# Editing a minibinder against a DUF86 domain-containing protein

The target is a DUF86 domain-containing protein from Alphaproteobacteria.

Target sequence: MRFMSSSDPLKRIADMLEQVMRIESHLAGHDLETFRANALAQDAVERCLERICEAARKIGERLDERYPAVDFPNLRRFGSILRHDYGDVDVEIIWQVAVGRLPLLKAACRTELGL

Starting binder: MKKTKEEQLLEEWNEDAFEKETNPNLTEKERKKIAAQIIIDSLLMGGKVKYPDEKELDRLLAD

Predicted structure:
């Protein structure tokens, strides 16, 4: 038995990449102002971010030193913030994480997957 | 030069926010809100901003 699919780090990395690409699709054609006016896109992106952060949590610290610019420790902490609804994650924060931080995560995921 | 002016200002803001977080009159929920703001600001800067006390931030955000 070579791999256990539910615990495979490569599967978690592939899941993150898929969610980043979904966020890109949801954001296609938006700027911050049109995103601010679109609750469906906001909800979709936030859900994808939650999934990304959960995958990062299950990977743990394995990628932290290899990809310091991704900031995996804070990405994992961000997941806790999203889950508990501390009331401070507004649409601008969702936008800034999605457009400003996820491109680095995407590149790291593609590297790990040999793409 | 190791840090930009923006990074230095954010570190000063984080220290001030953390001092407010340790205020004994705050509820646990209020402390978690301040901790969340510190994490969000640091994430947006790519993790290049120094935390005043990572152990306490992790404690506050633990499930």
């Amino acid at each position: 038995m070579r791999f256990m699919s539910s615990s495979d780090p490569l599967k978690r990395i592939a899941d993150m990449l898929e969610q980043v690409m979904r966020i890109e699709s949801h954001l296609a054609g938006h700027d911050l102002e049109t995103f601010r006016a679109n609750a469906l896109a906001q909800d979709a992106v936030e859900r994808c971010l939650e999934r990304i952060c959960e995958a990062a949590r299950k990977i743990g610290e394995r990628l932290d030193e290899r990809y310091p610019a991704v900031d995996f420790p804070n990405l994992r902490r961000f997941g806790s913030i999203l889950r508990h609804d501390y009331g401070d994650v507004d649409v601008e924060i969702i936008w800034q994480v999605a457009v400003g931080r996820l491109p680095l995560l995407k590149a790291a995921c593609r590297t790990e997957l040999g793409l | 030069m190791k840090k930009t002016k923006e990074e230095q200002l954010l570190e000063e803001w984080n220290e001030d926010a953390f001092e407010k977080e340790t205020n004994p009159n705050l509820t646990e929920k209020e402390r978690k809100k301040i901790a969340a703001q510190i994490i969000i600001d640091s994430l947006l800067m790519g993790g290049k901003v120094k935390y005043p006390d990572e152990k306490e931030l992790d404690r506050l955000l633990a499930d």

All structures and outcomes here are computed predictions, and none has been measured.

## I40L + L43F

The variant I40L + L43F is predicted to be tolerated, with no clear gain, so the starting binder remains the parent, the best design so far. Both edits lie in the binder's second helix. Leu40 meets the target's Phe78, Ile81 and Ile93, just as isoleucine does. Phe43 keeps leucine's contacts and adds the target's Leu75 and Val97. This largely hydrophobic patch seems to accept the larger side chain without rewarding it.

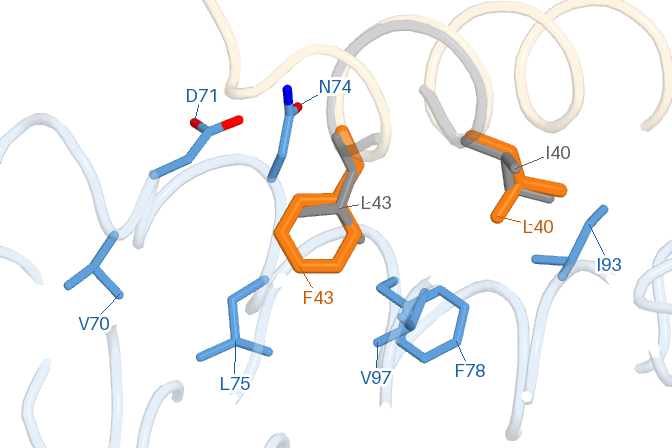
L43F and I40L, with old side chains in gray, new ones in orange, and target residues including Leu75, Phe78, Ile93 and Val97 in blue. Dashes in these pictures mark polar contacts in a single prediction; the text goes by what most predictions agree on, which may be fewer bonds.

## E6Q + S42T

With E6Q + S42T, the modelled interaction is essentially unchanged, and the parent stays. Binder position 6, in the first helix, has no stable contact with the target either way. In the second helix, Ser42 hydrogen-bonds to the target's Asn74, whereas Thr42 only grazes Asn74 and Asp71. That hydrogen bond appears dispensable.

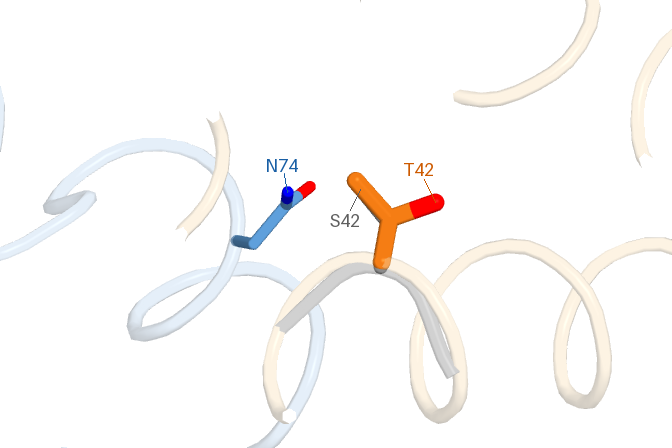
S42T beside the target's Asn74.

## L43M + G47E

L43M + G47E is a far poorer predicted binder. The parent's Leu43 rests against the target's Asp71, Asn74 and Phe78, while Gly47, in the following loop, hydrogen-bonds through its backbone to Asp71. The variant cannot be placed reliably, so its contacts are unknown. Repulsion between the new glutamate and Asp71 is plausible, though the methionine may contribute too.

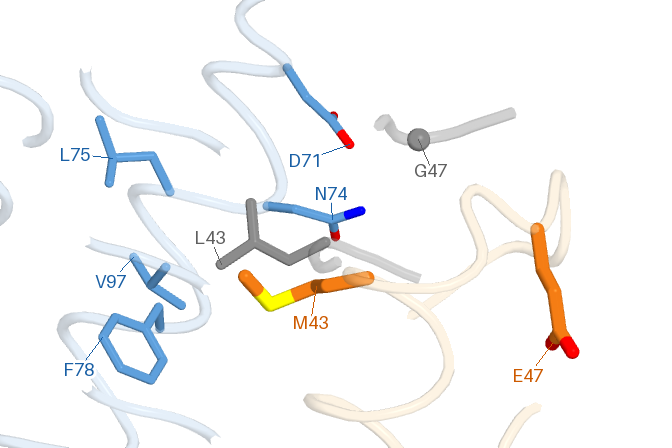
L43M and G47E with the target's Asp71, Asn74 and Phe78.

## A36M + D58Q

The modelled interaction gets weaker with A36M + D58Q. In the second helix, Met36 keeps alanine's contact with the target's Ile81 and extends to Asp85 and Asp88. In the third, Gln58 gives up the salt bridge from Asp58 to the target's Arg77. Other contacts shift, with the binder's Lys32 leaving Tyr86 to pair with Asp85. Either the lost charge or the added bulk could be responsible.

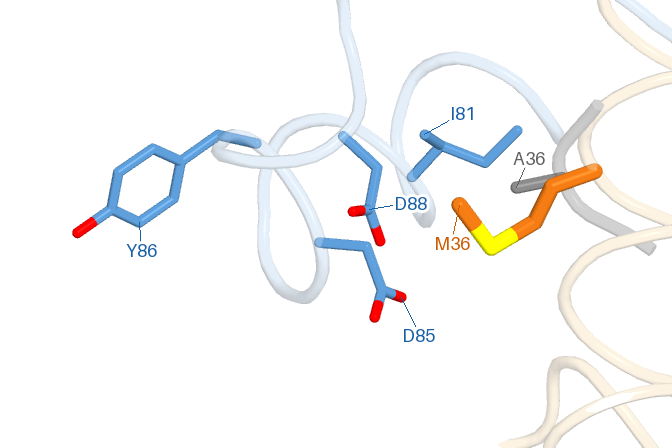
A36M among the target's Ile81, Asp85, Tyr86 and Asp88.

## Q37S + G46E

Q37S + G46E is predicted to be severely damaging, leaving no dependable arrangement of the complex. The parent's Gln37, in the second helix, makes no lasting target contact, but its loop residue Gly46 skims the target's Pro68, Ala69, Asp71 and Arg101. Glutamate there may crowd the surface or disfavor a backbone shape that glycine adopts easily.

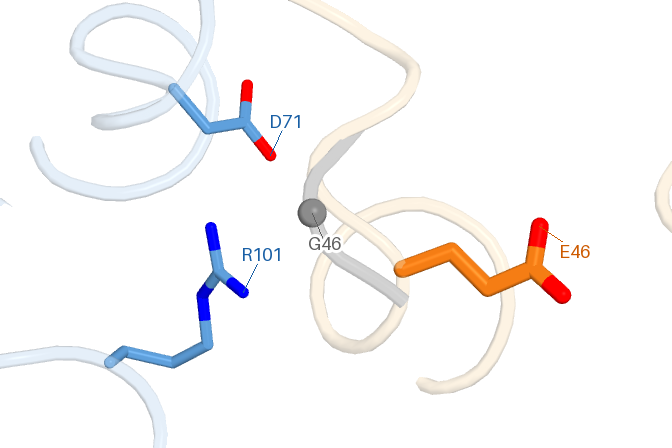
G46E near the target's Asp71 and Arg101, with the variant laid onto the parent's pose.

## Y51Q + L61Q

Combining Y51Q + L61Q gives a poorer predicted binder. Gln51, in the loop, still hydrogen-bonds to the target's Asn74, and Gln61, in the third helix, keeps the backbone bond to the target's Ser80. What both lose is packing: tyrosine against Asn74 and leucine against Tyr86. Although contacts also shift elsewhere, this suggests that preserving hydrogen bonds does not make up for lost nonpolar surface.

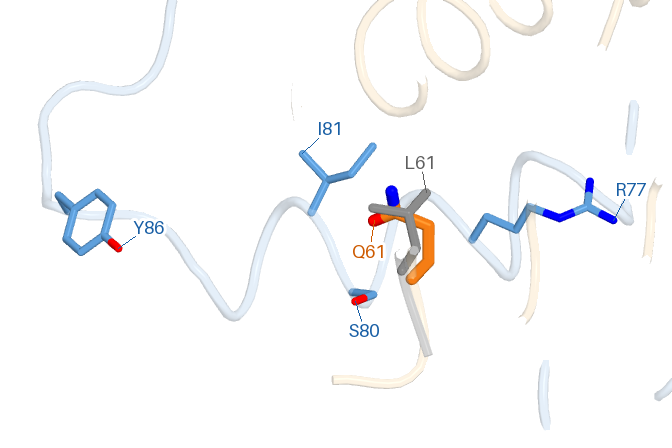
L61Q with the target's Arg77, Ser80, Ile81 and Tyr86.

## L44F + G46D

Under L44F + G46D, the modelled interaction gets much weaker. The parent's Leu44, late in the second helix, lies against the target's Gln96 and Val97, and Gly46 passes close to the target's Asp71. The variant's placement is uncertain. An oversized ring and an acid brought near another acid are both reasonable suspects.

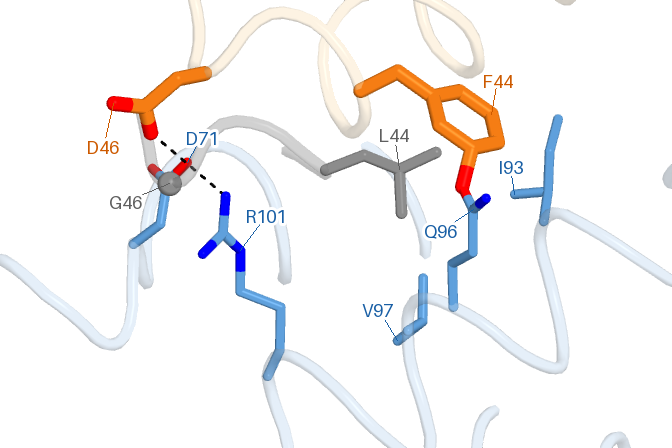
L44F and G46D with the target's Asp71, Gln96, Val97 and Arg101.

## I39V + S42M

I39V + S42M is a far better predicted binder, and both edits carry forward into the new parent. In the second helix, the smaller Val39 retains isoleucine's contacts with the target's Asn74, Arg77 and Ile81. Met42 packs against Asn74 where serine hydrogen-bonds to it.

The binder also loses the hydrogen bonds from Gly47 to the target's Asp71 and from Tyr51 to Asn74, along with Leu43's packing on Asp71. Covering this area may be worth more than bonding to it, since polar groups must shed water to pair up. Neither edit can be credited alone.

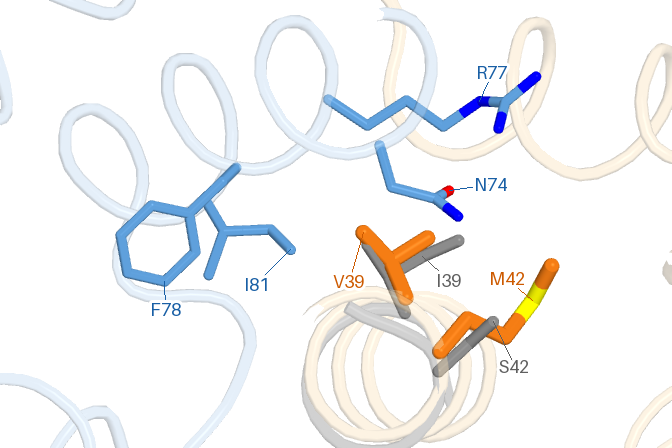
I39V and S42M with the target's Asn74, Arg77, Phe78 and Ile81.

## L44V + L60R

Against the new parent, L44V + L60R is predicted to be highly damaging, and no trustworthy binding geometry emerges. Valine is shorter than Leu44 and less suited to a helix, so it may fail to reach the target's Gln96 and Val97. The binder's Leu60, in the third helix, only brushes the target's Tyr86, but a new charge there could also matter.

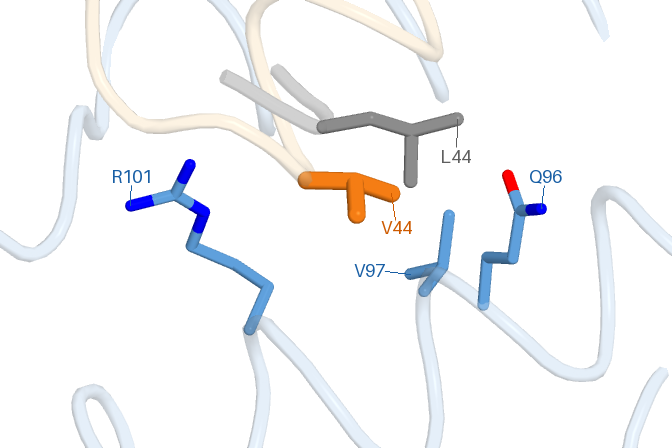
L44V beside the target's Gln96, Val97 and Arg101.

## V39D + L43V

The pair V39D + L43V makes the modelled interaction much weaker, with the binder's position unresolved. The parent's Val39 sits against the target's Asn74, Arg77 and Ile81, and its Leu43 against Asn74, Phe78 and Val97. Aspartate would probably bury a charge, while valine would shorten a central hydrophobic side chain.

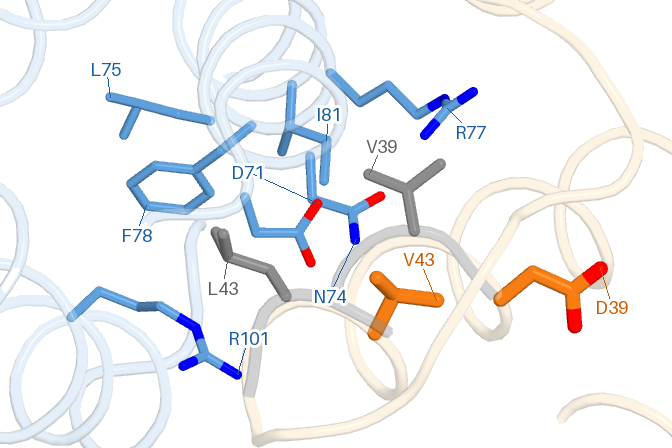
L43V and V39D with the target's Asn74, Arg77, Phe78 and Ile81.

## V39D + G46E

V39D + G46E gives a much poorer predicted binder that settles into no convincing pose. One might expect Asp39 to pair with the target's Arg77, or Glu46 with its Arg101, but a nearby opposite charge does not guarantee a useful salt bridge. Both edits have appeared in other damaging pairs, so their shares remain unclear.

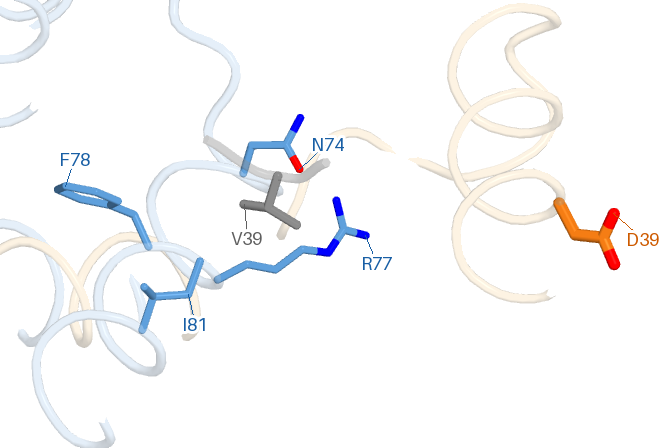
V39D near the target's Asn74, Arg77 and Ile81, with the variant superimposed on the parent's pose.

## L44F + D63E

The prediction for L44F + D63E is strongly damaging. Phe44 keeps the target's Gln96 and Val97 and adds Ile93. At the binder's C-terminus, Asp63 hydrogen-bonds to the target's Ser80 and His84 and forms a salt bridge with Arg83, whereas Glu63 makes only a backbone bond to His84. The cost could come from those losses or from an awkward fit of the ring, which touches more without necessarily fitting better.

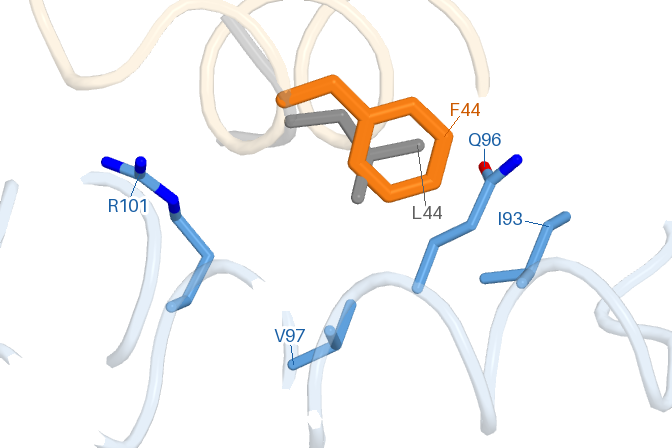
L44F with the target's Ile93, Gln96, Val97 and Arg101.

## D41L + M42S

With D41L + M42S, the modelled interaction gets far weaker. Binder position 41, in the second helix, has no steady target partner before or after. Ser42 trades methionine's packing for hydrogen bonds to the target's Asp71 and Asn74, and the binder's Tyr51 regains its bond to Asn74. This supports a preference for packing at position 42, although removing Asp41 could affect the binder itself.

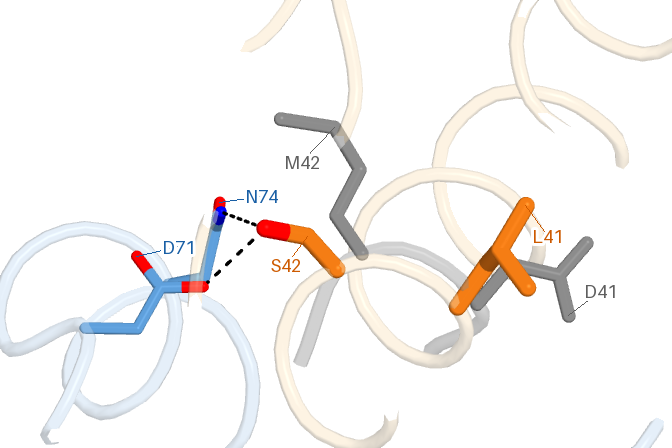
M42S and D41L with the target's Asp71 and Asn74.

## L43S + G47Y

L43S + G47Y is a far poorer predicted binder, and where it would sit is unclear. Serine is probably too small and polar to replace Leu43 against the target's Phe78 and Val97. Tyrosine, meanwhile, puts a large ring where the binder's Gly47 just grazes the target's Asp71 and Arg101.

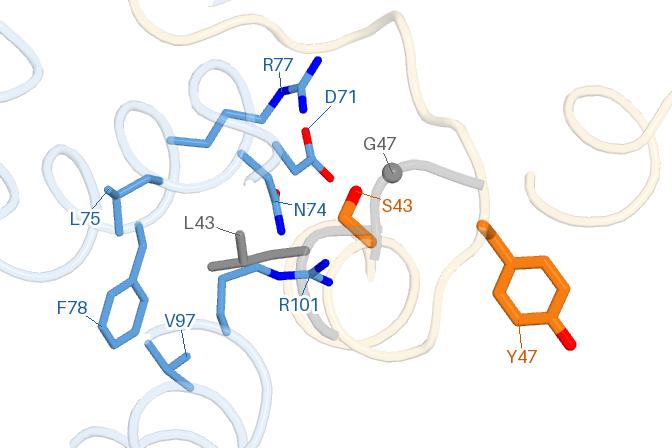
L43S and G47Y with the target's Asp71, Phe78, Val97 and Arg101.

## L57I + D63P

Together, L57I + D63P are predicted to be very damaging. In the third helix, Ile57 loses leucine's faint contact with the target's Arg77. Pro63 gives up aspartate's polar bonds and only skirts the target's Arg83 and His84. Proline also restricts the backbone, and isoleucine favors helices less than leucine does, so either may distort this end of the binder.

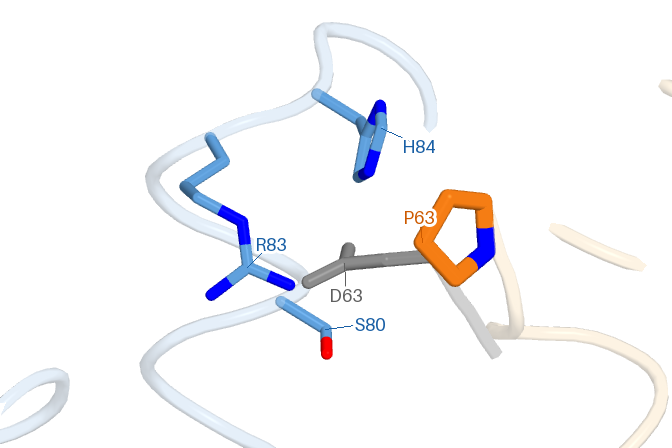
D63P beside the target's Ser80, Arg83 and His84.

## P52K + D63L

The modelled interaction gets stronger with P52K + D63L, and this variant becomes the parent. Binder position 52, in the loop, makes no persistent target contact as either residue. Leu63 leaves aspartate's partners, the target's Ser80, Arg83 and His84, and lies against Arg77, whose side chain offers a nonpolar stretch.

The terminal polar bonds thus look replaceable, perhaps because leucine supplies packing that glutamate and proline do not. An indirect benefit from Lys52 is also possible.

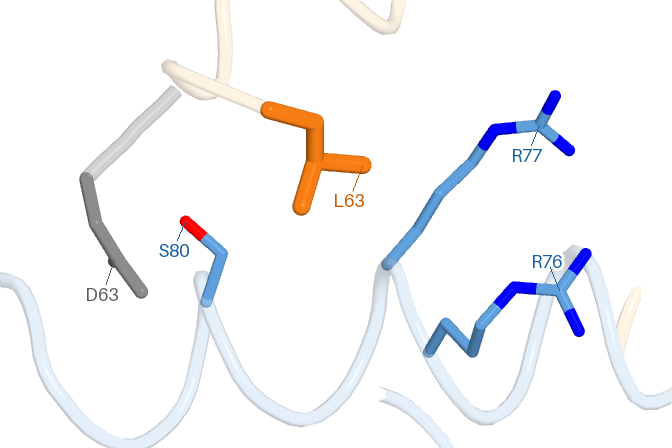
D63L near the target's Arg76, Arg77 and Ser80, with the old binder laid onto the new pose.

## V39E + G47D

V39E + G47D is a much poorer predicted binder than the updated parent, with no well-defined docking position. Glutamate puts a charge where Val39 meets the target's Asn74, Arg77 and Ile81, and Asp47 would approach the target's Asp71. The result echoes the earlier variants with acids at these positions.

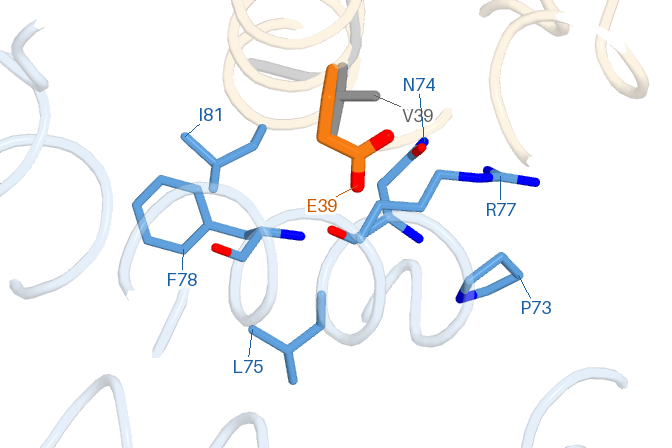
V39E near the target's Asn74, Arg77, Phe78 and Ile81, with the variant overlaid on the parent's pose.

## I40V + L43A

The edits I40V + L43A weaken the modelled interaction sharply and leave the new contacts undetermined. The parent's Ile40 and Leu43 both touch the target's Phe78, and reach its Ile93 and Val97 respectively. Both replacements are nonpolar but smaller, which suggests that this patch needs volume as well as hydrophobicity.

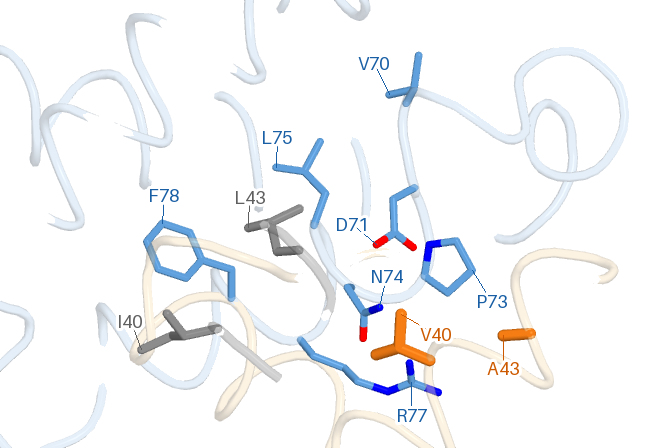
L43A and I40V near the target's Asn74, Leu75 and Phe78, with the variant placed in the parent's pose.

## K33M + L43Q

K33M + L43Q is predicted to be heavily damaging. Binder position 33, in the second helix, only brushes the target's Tyr86 with either side chain. Gln43 makes just glancing contact with the target's Asn74, Phe78 and Val97 and loses the backbone bond to Arg101. The binder's Val39 and Ile40 also come away from Asn74 and Phe78 respectively, so the polar glutamine is the likelier cause.

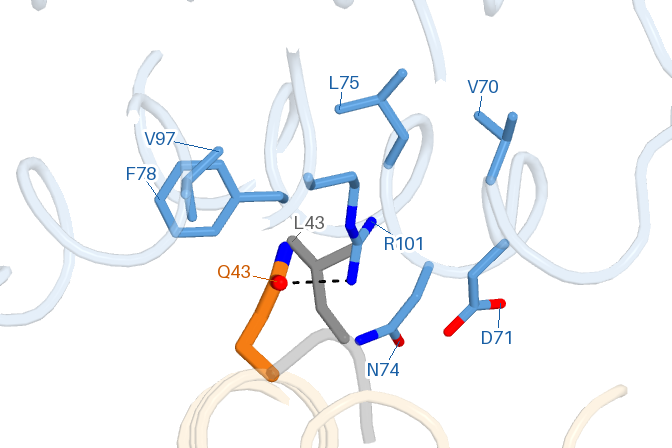
L43Q with the target's Asn74, Phe78, Val97 and Arg101.

## I39V + S42M + P52K + D63L

The best design overall carries I39V + S42M + P52K + D63L. It is a far better predicted binder than the start, with a confidently modelled interface.

Final binder: MKKTKEEQLLEEWNEDAFEKETNPNLTEKERKKIAAQIVIDMLLMGGKVKYKDEKELDRLLAL

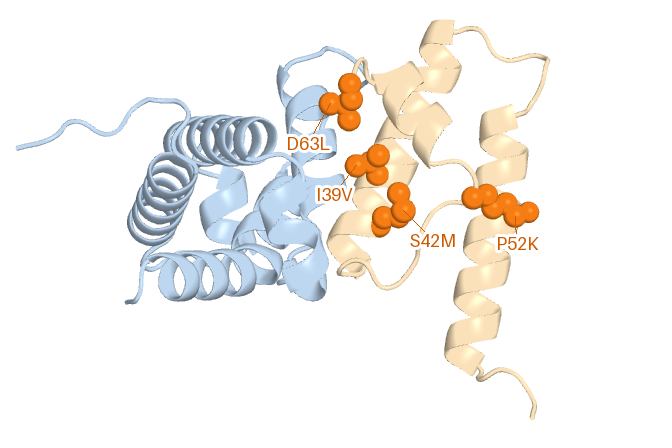
The whole final complex, with the target in pale blue, the binder in pale orange, and the side chains changed by I39V, S42M, P52K and D63L as orange spheres.

## What this target wants from a binder

The predictions favor a hydrophobic face on the binder's second helix, laid across the target's Asn74, Phe78, Ile81, Ile93 and Val97. That means a small alanine at 36, valine at 39, isoleucine or leucine at 40, methionine at 42, leucine or phenylalanine at 43, and leucine at 44. Because edits come in pairs, each individual preference is an inference.

Toward the binder's C-terminus, they favor surrounding the target's Arg77 with salt bridges from Glu54 and Asp58 and packing from Leu63. The binder's Leu61 covers the target's Ile81 and Tyr86 while its backbone bonds to Ser80 and Tyr86, and the binder's Lys32 also rests on Tyr86.

The predictions argue against acids at binder position 39, small or polar residues at 43, valine or phenylalanine at 44, and acidic or bulky replacements for Gly46 and Gly47. Overall, they favor well-fitted nonpolar packing over extra hydrogen bonds to the target's Asp71 and Asn74.